# Fitting a nanobody to a Streptomyces DUF4262 protein

A histidine sits in a loop of the target, a DUF4262 domain-containing protein from Streptomyces. Two leucines precede it, and a nearby helix mixes acidic and hydrophobic side chains.

Target sequence: MTRHDRYLQRLAEQVAARGYAVPHIFPVPDSGQPPYAYTVGLHVTHGYELAFSGLPGIASDVLGLLAEALAERGTTPAEGLAVDGLLHDGYSIRLRPVSDSARFPVIGALFPDLPALPAIWQALWPDPGHRFPGDADCRTTAAAQALL

Starting nanobody: QVQLVETGGGLVQAGGSLRLSCAASGRISRVPGMAWFRQAPGTEREFVALIRRAGSTEYADSVKGRFVISRDNDKNMAYLQMNSLKSEDTAIYYCGALRGLSLHFTTDEEDYYYWGQGTQVTVSS

The predicted pose of the binder on its target:
Amino acid sequence: MTRHDRYLQRLAEQVAARGYAVPHIFPVPDSGQPPYAYTVGLHVTHGYELAFSGLPGIASDVLGLLAEALAERGTTPAEGLAVDGLLHDGYSIRLRPVSDSARFPVIGALFPDLPALPAIWQALWPDPGHRFPGDADCRTTAAAQALL
Amino acid sequence: QVQLVETGGGLVQAGGSLRLSCAASGRISRVPGMAWFRQAPGTEREFVALIRRAGSTEYADSVKGRFVISRDNDKNMAYLQMNSLKSEDTAIYYCGALRGLSLHFTTDEEDYYYWGQGTQVTVSS
């Protein structure tokens, strides 16, 4: 059994125990790409997966709290939807549809029988001025938070 | 509505160990992070350790390597294992619950929404 196979097995155990796993992707150093994380298995309960770029120390917490909030509120993700109450100081998360499904291979690896990849929604985090990537004057660089 | 209850405090000799427990109950069933602070007589309350729901931790420099924070999310419990205790660790230890996730490291007591009553830890020489 390879290291990759053991990694996938650990993720599968998390899916079995909790309903989804959160793989973390760390790009090669000096690539200019930030780390990111995403859910695998959330589609079974929610119909979609979630993703988060940057801030690897809190990524799993953001995704978990977001998944719970969307389900509790009965909220269907939509482009530009703001989700309040997860971050301190009134900061919100903004949802954006993922355009590059090739970056999420663990979904197919753990769910090989899916007829198509589920929708994937990125949780954007704001700069100190409550601005998001794509907003005018947003101070968050692509090296801190990539659009997935 | 939300109660945080600390247990496990007491008197211990220098070099000894104690384990503190913090239970969260009431209406806040999804706590994004739980932390320990302490306050010695005549001092300000100071950060000791934080554990987030997904398991990431932070420690004050003064306790790093000696204290270990852990959690049981199913029970809304946090634990502080305190080893190699020194007289300087004598304080009332308070458990706090984060109000929301910070985009920055959270050592400010103002970021914690609920607090327990505290438990006394006394380290004798």
């Amino acid at each position: 059994m390879t290291r990759h196979d053991r990694y996938l097995q650990r993720l599968a155990e998390q899916v079995a125990a909790r309903g989804y796993a959160v793989p973390h992707i760390f790009p090669v150093p000096d690539s200019g790409q930030p780390p990111y994380a995403y859910t695998v298995g959330l589609h079974v309960t929610h119909g979609y997966e979630l993703a988060f770029s940057g801030l690897p120390g809190i990524a799993s917490d953001v995704l978990g709290l977001l998944a719970e909030a969307l389900a509790e509120r009965g909220t269907t993700p939509a482009e530009g939807l703001a989700v309040d109450g997860l971050l301190h100081d009134g900061y919100s998360i903004r949802l954006r549809p993922v355009s590059d499904s090739a970056r999420f291979p663990v979904i197919g690896a753990l769910f090989p029988d899916l007829p198509a990849l589920p929708a994937i929604w990125q949780a954007l985090w704001p700069d100190p001025g409550h601005r998001f990537p794509g907003d005018a004057d947003c101070r968050t660089t692509a090296a801190a938070q990539a659009l997935l | 509505q939300v109660q945080l209850v600390e247990t496990g405090g007491g008197l211990v000799q220098a070099g000894g160990s104690l384990r503190l427990s913090c239970a969260a109950s009431g209406r806040i069933s999804r706590v994004p992070g739980m932390a320990w602070f302490r306050q010695a007589p005549g001092t300000e309350r100071e950060f000791v350790a934080l554990i987030r729901r997904a398991g990431s931790t932070e420690y004050a420099d003064s306790v790093k390597g000696r204290f270990v924070i852990s959690r049981d999310n199913d029970k809304n419990m946090a634990y502080l294992q305190m080893n190699s205790l020194k007289s300087e660790d004598t304080a009332i230890y308070y458990c706090g619950a984060l109000r929301g996730l910070s985009l920055h490291f959270t050592t400010d007591e103002e970021d914690y929404y609920y607090w327990g009553q505290g438990t006394q830890v006394t380290v004798s020489s």

All structures and binding changes here are computed, not measured: a model predicts each interface and rates it. Numbering is sequential along each chain, not by an antibody scheme. Every swap is made in the template, meaning the best nanobody so far.

## Mutant 1

The starting design has no reliable docking position, so its contacts are unknown. Is my colleague right that changing CDR3 leucine 101 to aspartate weakens predicted binding?

Yes, predicted binding falls, and the template stays. The mutant also lacks a dependable pose, so contacts cannot explain the loss.

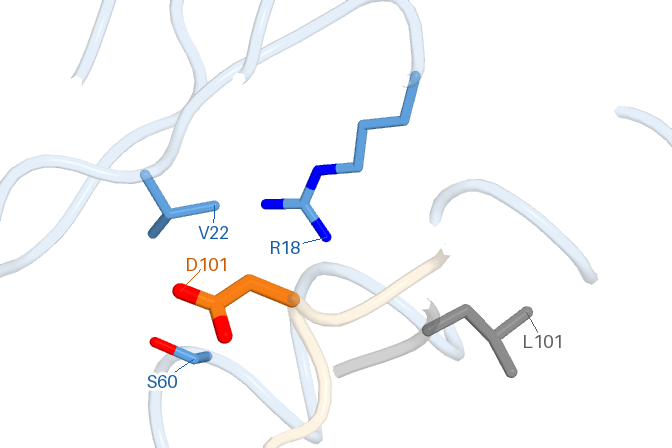
Leucine 101 to aspartate, with the old binder laid onto the new pose, shows the old side chain in gray, the new in orange, and target Arg18, Val22 and Ser60 in blue. Throughout, dashed lines are the polar contacts of just the one model drawn; some don't hold up in repeat predictions, and the text doesn't count them.

## Mutant 2

Is there any penalty for changing CDR2 arginine 53, whose partners are likewise unknown, to lysine?

None is predicted, and no bonus either, so arginine stays. The swap preserves the positive charge, and the pose remains uncertain.

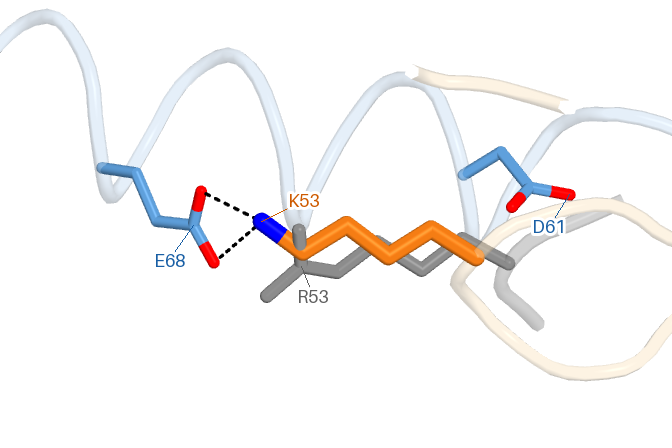
Arginine 53 to lysine, with target Asp61 and Glu68.

## Mutant 3

Back in the unplaced CDR3, would skipping leucine 101 to phenylalanine mean missing a better binder?

No, modelled binding declines, and leucine stays. With no trustworthy pose for either design, the cause is unclear.

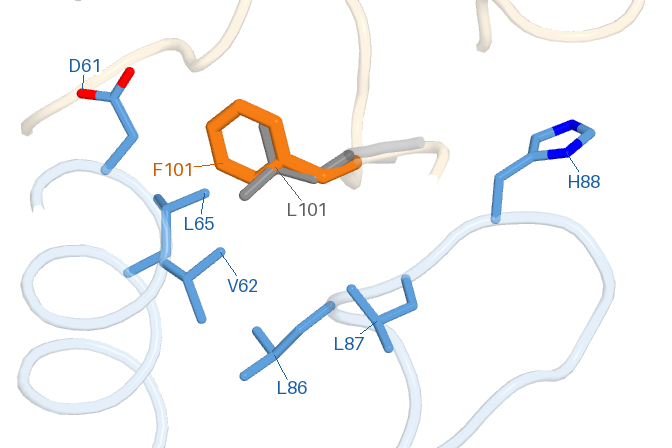
Leucine 101 to phenylalanine, with target Asp61, Val62, Leu65 and Leu86 through His88.

## Mutant 4

CDR3 Gly100 has no established contacts either. Is it true that glycine 100 to lysine binds more poorly than the template?

No, it is predicted to bind far more strongly, and it becomes the template. The nanobody now docks in a definite position, with Lys100 lying against target Gly85, Leu86, Leu87 and His88, and its backbone hydrogen bonding to His88. Replacing glycine probably both adds packing surface and steadies CDR3.

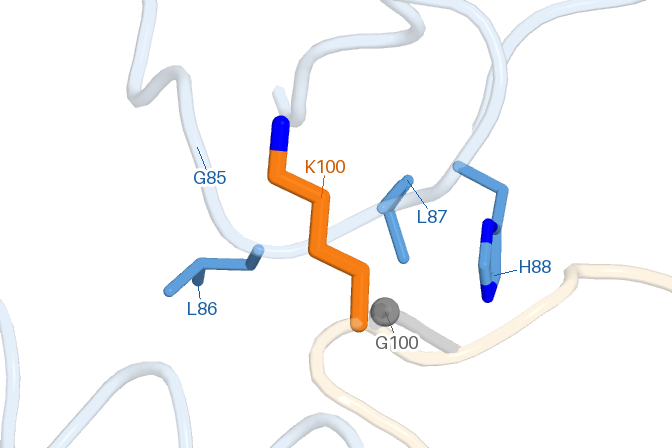
Glycine 100 to lysine, with target Gly85, Leu86, Leu87 and His88.

## Mutant 5

Binder Leu101 now rests against target Ile58, Asp61, Val62 and Leu65, and forms backbone-to-backbone hydrogen bonds with Leu86 and His88. Does leucine 101 to isoleucine carry a penalty?

Yes, a large predicted one, and the template stands. The mutant no longer docks reliably. Branching next to the backbone may be awkward in this version of CDR3, though no contacts are available to confirm it.

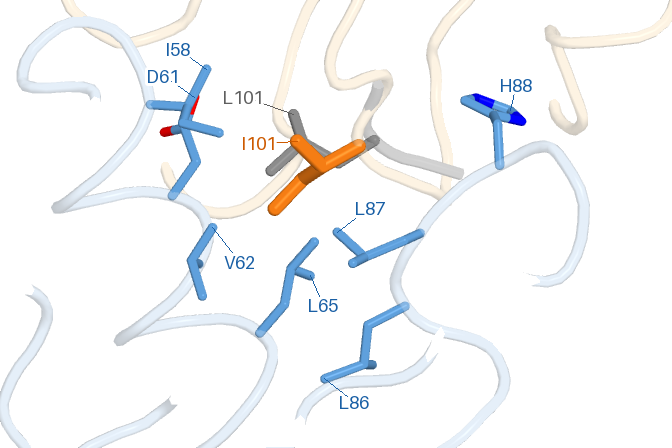
Leucine 101 to isoleucine, with target Ile58, Asp61, Val62, Leu65 and Leu86 through His88.

## Mutant 6

Binder Arg53 forms a salt bridge with target Glu68, and its backbone hydrogen bonds to Asp61. If I drop arginine 53 to tyrosine, do I miss a better binder?

No, computed binding is about the same, so the template is unchanged. Tyr53 lies along target Asp61, Gly64, Leu65 and Glu68, hydrogen bonds to Glu68 and keeps the bond to Asp61. Binder Arg30 also reaches Glu68, while Lys100 loses its bond to target His88. The added packing may offset the lost polar contacts.

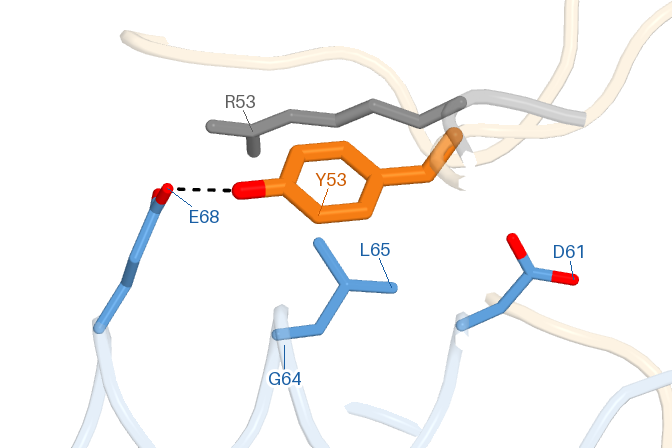
Arginine 53 to tyrosine, with target Asp61, Gly64, Leu65 and Glu68.

## Mutant 7

CDR1 Pro32 touches target Leu65. My colleague expects proline 32 to methionine to weaken binding; does the prediction agree?

It does, and proline stays. Met32 still touches Leu65, and binder Ser56 gains contact with target Gly57. However, binder Arg52 leaves target Asp61, and Arg53 loses its bonds to Asp61 and Glu68. The compact, rigid proline may help neighbouring CDR2 sit against the helix.

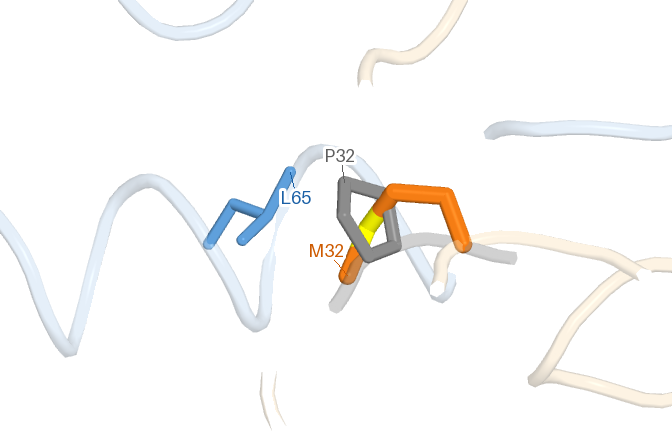
Proline 32 to methionine, with target Leu65.

## Mutant 8

Binder Leu101 bridges the target's helix and histidine loop, whereas CDR3 Glu110 makes no lasting target contact. Is there a penalty for combining leucine 101 to isoleucine with glutamate 110 to aspartate?

Yes, predicted binding weakens, and the pair is set aside. Ile101 retains leucine's contacts and adds target Leu87, while Asp110 finds no steady partner. These contacts explain neither the loss nor why it is milder than in mutant 5.

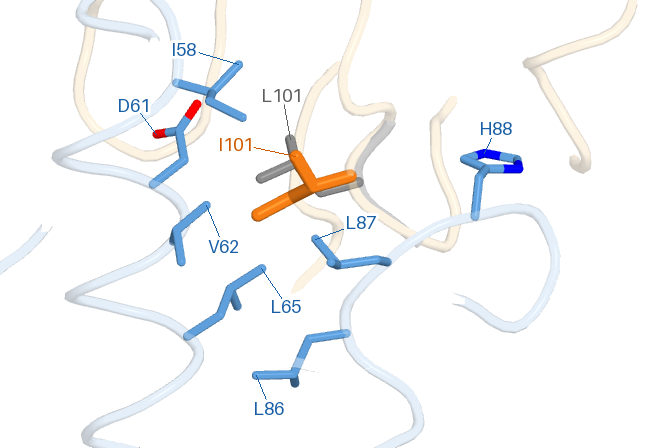
Leucine 101 to isoleucine, with target Ile58, Asp61, Val62, Leu65 and Leu86 through His88.

## Mutant 9

Binder Lys100 lines the target loop from Gly85 to His88, with a backbone hydrogen bond to His88. Would leaving out lysine 100 to leucine forfeit an improvement?

No, modelled binding is comparable, and lysine stays. Leu100 covers target Leu86, Leu87 and His88 without the Gly85 contact or the hydrogen bond. This suggests that a substantial side chain matters more here than a positive charge.

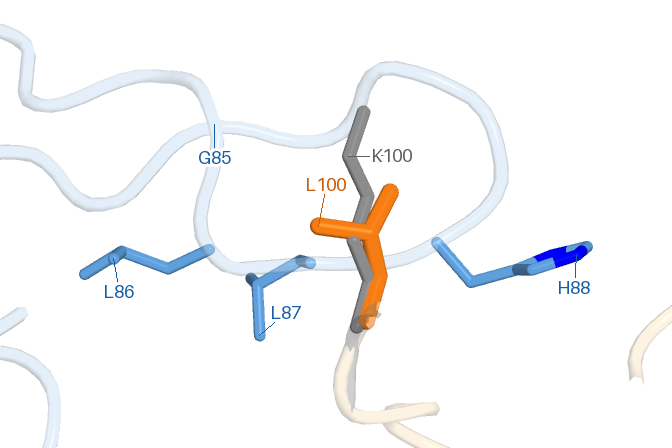
Lysine 100 to leucine, with target Gly85, Leu86, Leu87 and His88.

## Mutant 10

CDR3 Leu103 nestles against target Leu87, Tyr91 and Pro126. Is my colleague right to expect poorer binding from leucine 103 to phenylalanine?

Yes, predicted binding is far poorer, so leucine remains. Phe103 keeps target Leu87 but trades Tyr91 and Pro126 for Leu55, Ile58 and Trp125. Binder Ser102 settles against target His88, while Ser56 loses its hydrogen bond to the target's Gly57 backbone. The ring may be too bulky for leucine's niche, despite being hydrophobic too.

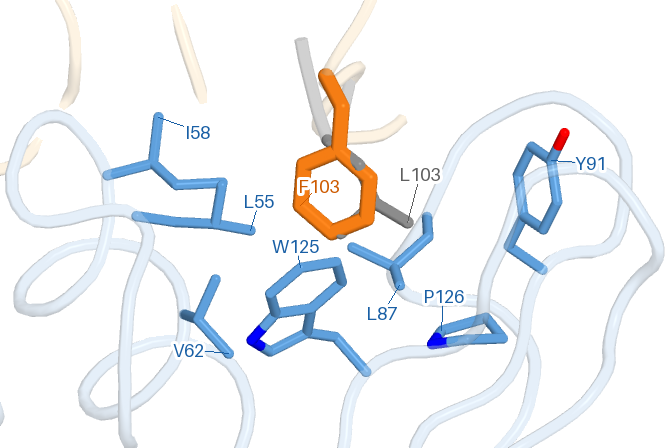
Leucine 103 to phenylalanine, with target Leu55, Ile58, Val62, Leu87, Tyr91, Trp125 and Pro126.

## Mutant 11

CDR3 Ser102 only grazes target Ile58 and His88. Does serine 102 to isoleucine cost any binding?

No, it brings a predicted gain and becomes the template. Ile102 presses against target His88, which gains a hydrogen bond from the backbone of binder Leu103 and loses the one from Lys100. Binder His104 now touches target Trp125 and hydrogen bonds to the Pro126 backbone. The larger, nonpolar side chain probably covers the histidine better and helps seat the adjoining residues.

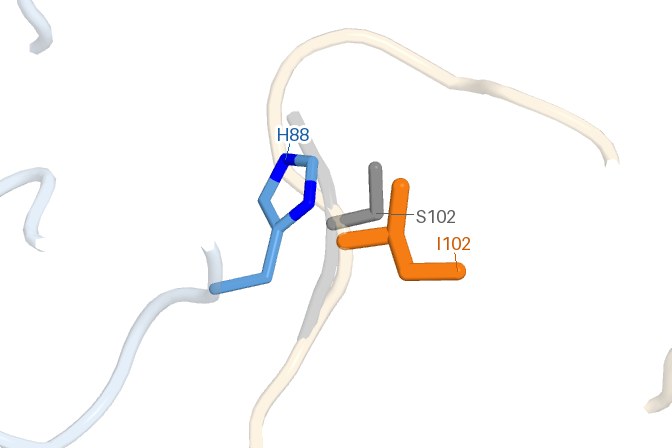
Serine 102 to isoleucine, with target His88.

## Mutant 12

Binder Arg53 still bonds to target Asp61 and Glu68. Binder Leu101 now touches Asp61, Val62, Leu65 and Leu87, and pairs its backbone with Leu86 and His88. Would dropping the combination of arginine 53 to tyrosine and leucine 101 to isoleucine mean missing a better binder?

Yes, computed binding improves, and both swaps enter the template. Tyr53 spreads over target Asp61, Gly64, Leu65 and Glu68, hydrogen bonding only to Glu68. Ile101 keeps leucine's contacts except Asp61.

Binder Lys100 gains a hydrogen bond to the target's Gly85 backbone, and Leu103 trades target Trp125 for His88. Binder Arg52 leaves target Ile58, and Ser56 loses its bond to Gly57. Neither swap helped alone in the previous template, so the gain may depend on their pairing or on Ile102.

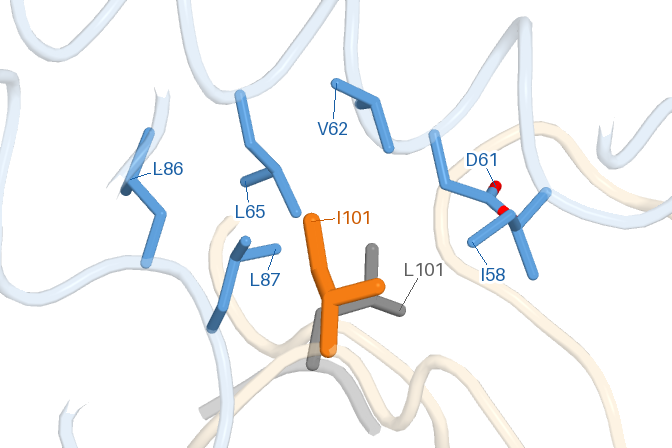
Leucine 101 to isoleucine, with target Ile58, Asp61, Val62, Leu65, Leu86 and Leu87.

## Mutant 13

CDR2 Arg52 leans on target Asp61. Is it true that arginine 52 to asparagine weakens binding?

Yes, predicted binding drops sharply, and arginine stays. No dependable pose remains. A long, positive side chain may suit this acidic spot better than a short, neutral one.

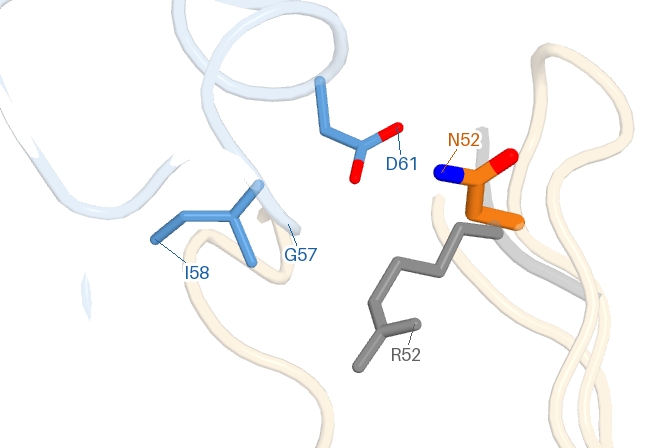
Arginine 52 to asparagine, with the mutant laid onto the earlier design's pose beside target Gly57, Ile58 and Asp61.

## Mutant 14

CDR2 Ala54 sits against target Ser60 and Asp61, its backbone hydrogen bonding to Asp61. Is there any penalty from alanine 54 to lysine?

Yes, a heavy one is predicted, so alanine stays. Docking becomes uncertain. There is probably too little room for lysine, however attractive the nearby negative charge.

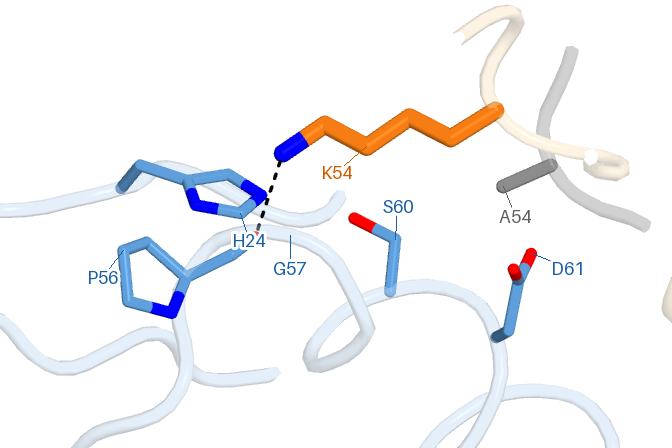
Alanine 54 to lysine, with target His24, Pro56, Gly57, Ser60 and Asp61.

## Mutant 15

Binder Arg52 touches target Asp61, while Leu103 contacts target Leu87, His88 and Tyr91, with a backbone hydrogen bond to His88. Would I miss an improvement by omitting arginine 52 to glutamate together with leucine 103 to asparagine?

No, modelled binding is far weaker, and the template stands. The mutant has no reliable pose. Charge repulsion near Asp61 and lost hydrophobic packing are both plausible, but their effects cannot be separated.

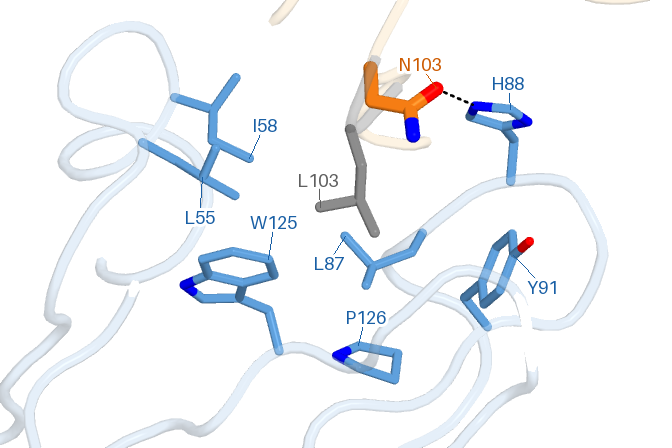
Leucine 103 to asparagine, with target Leu55, Ile58, Leu87, His88, Tyr91, Trp125 and Pro126.

## What the target wants

The best design is mutant 12, which carries Tyr53, Lys100, Ile101 and Ile102. Its interface is confidently modelled, and its predicted binding far exceeds that of the start.

Final sequence: QVQLVETGGGLVQAGGSLRLSCAASGRISRVPGMAWFRQAPGTEREFVALIRYAGSTEYADSVKGRFVISRDNDKNMAYLQMNSLKSEDTAIYYCGALRKIILHFTTDEEDYYYWGQGTQVTVSS

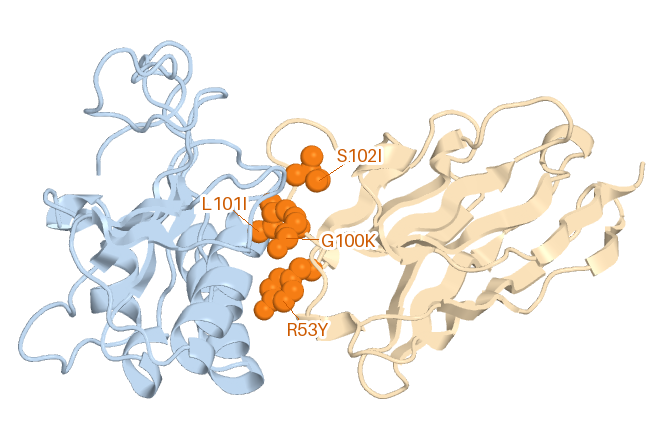
The final complex shows the target in pale blue, the binder in pale orange, and side chains that differ from the start as orange spheres.

The predictions favor a CDR3 that grips the target's His88 loop through packing and backbone hydrogen bonds. That means a substantial side chain such as lysine or leucine at binder position 100, isoleucine over serine at 102, and leucine at 103. Position 101 suits an aliphatic residue, with isoleucine favored only alongside Tyr53 and Ile102.

Against the target's helix, they favor compact proline at binder position 32, long, positive arginine at 52 and small alanine at 54. Position 53 takes arginine or tyrosine, both able to bond to target Glu68. Binder Arg30 adds a salt bridge to target Glu72, though its value is untested.

They disfavor glycine at 100, aspartate or phenylalanine at 101 (tried only in the starting design), a short neutral residue at 52, and extra bulk at 32, 54 or 103.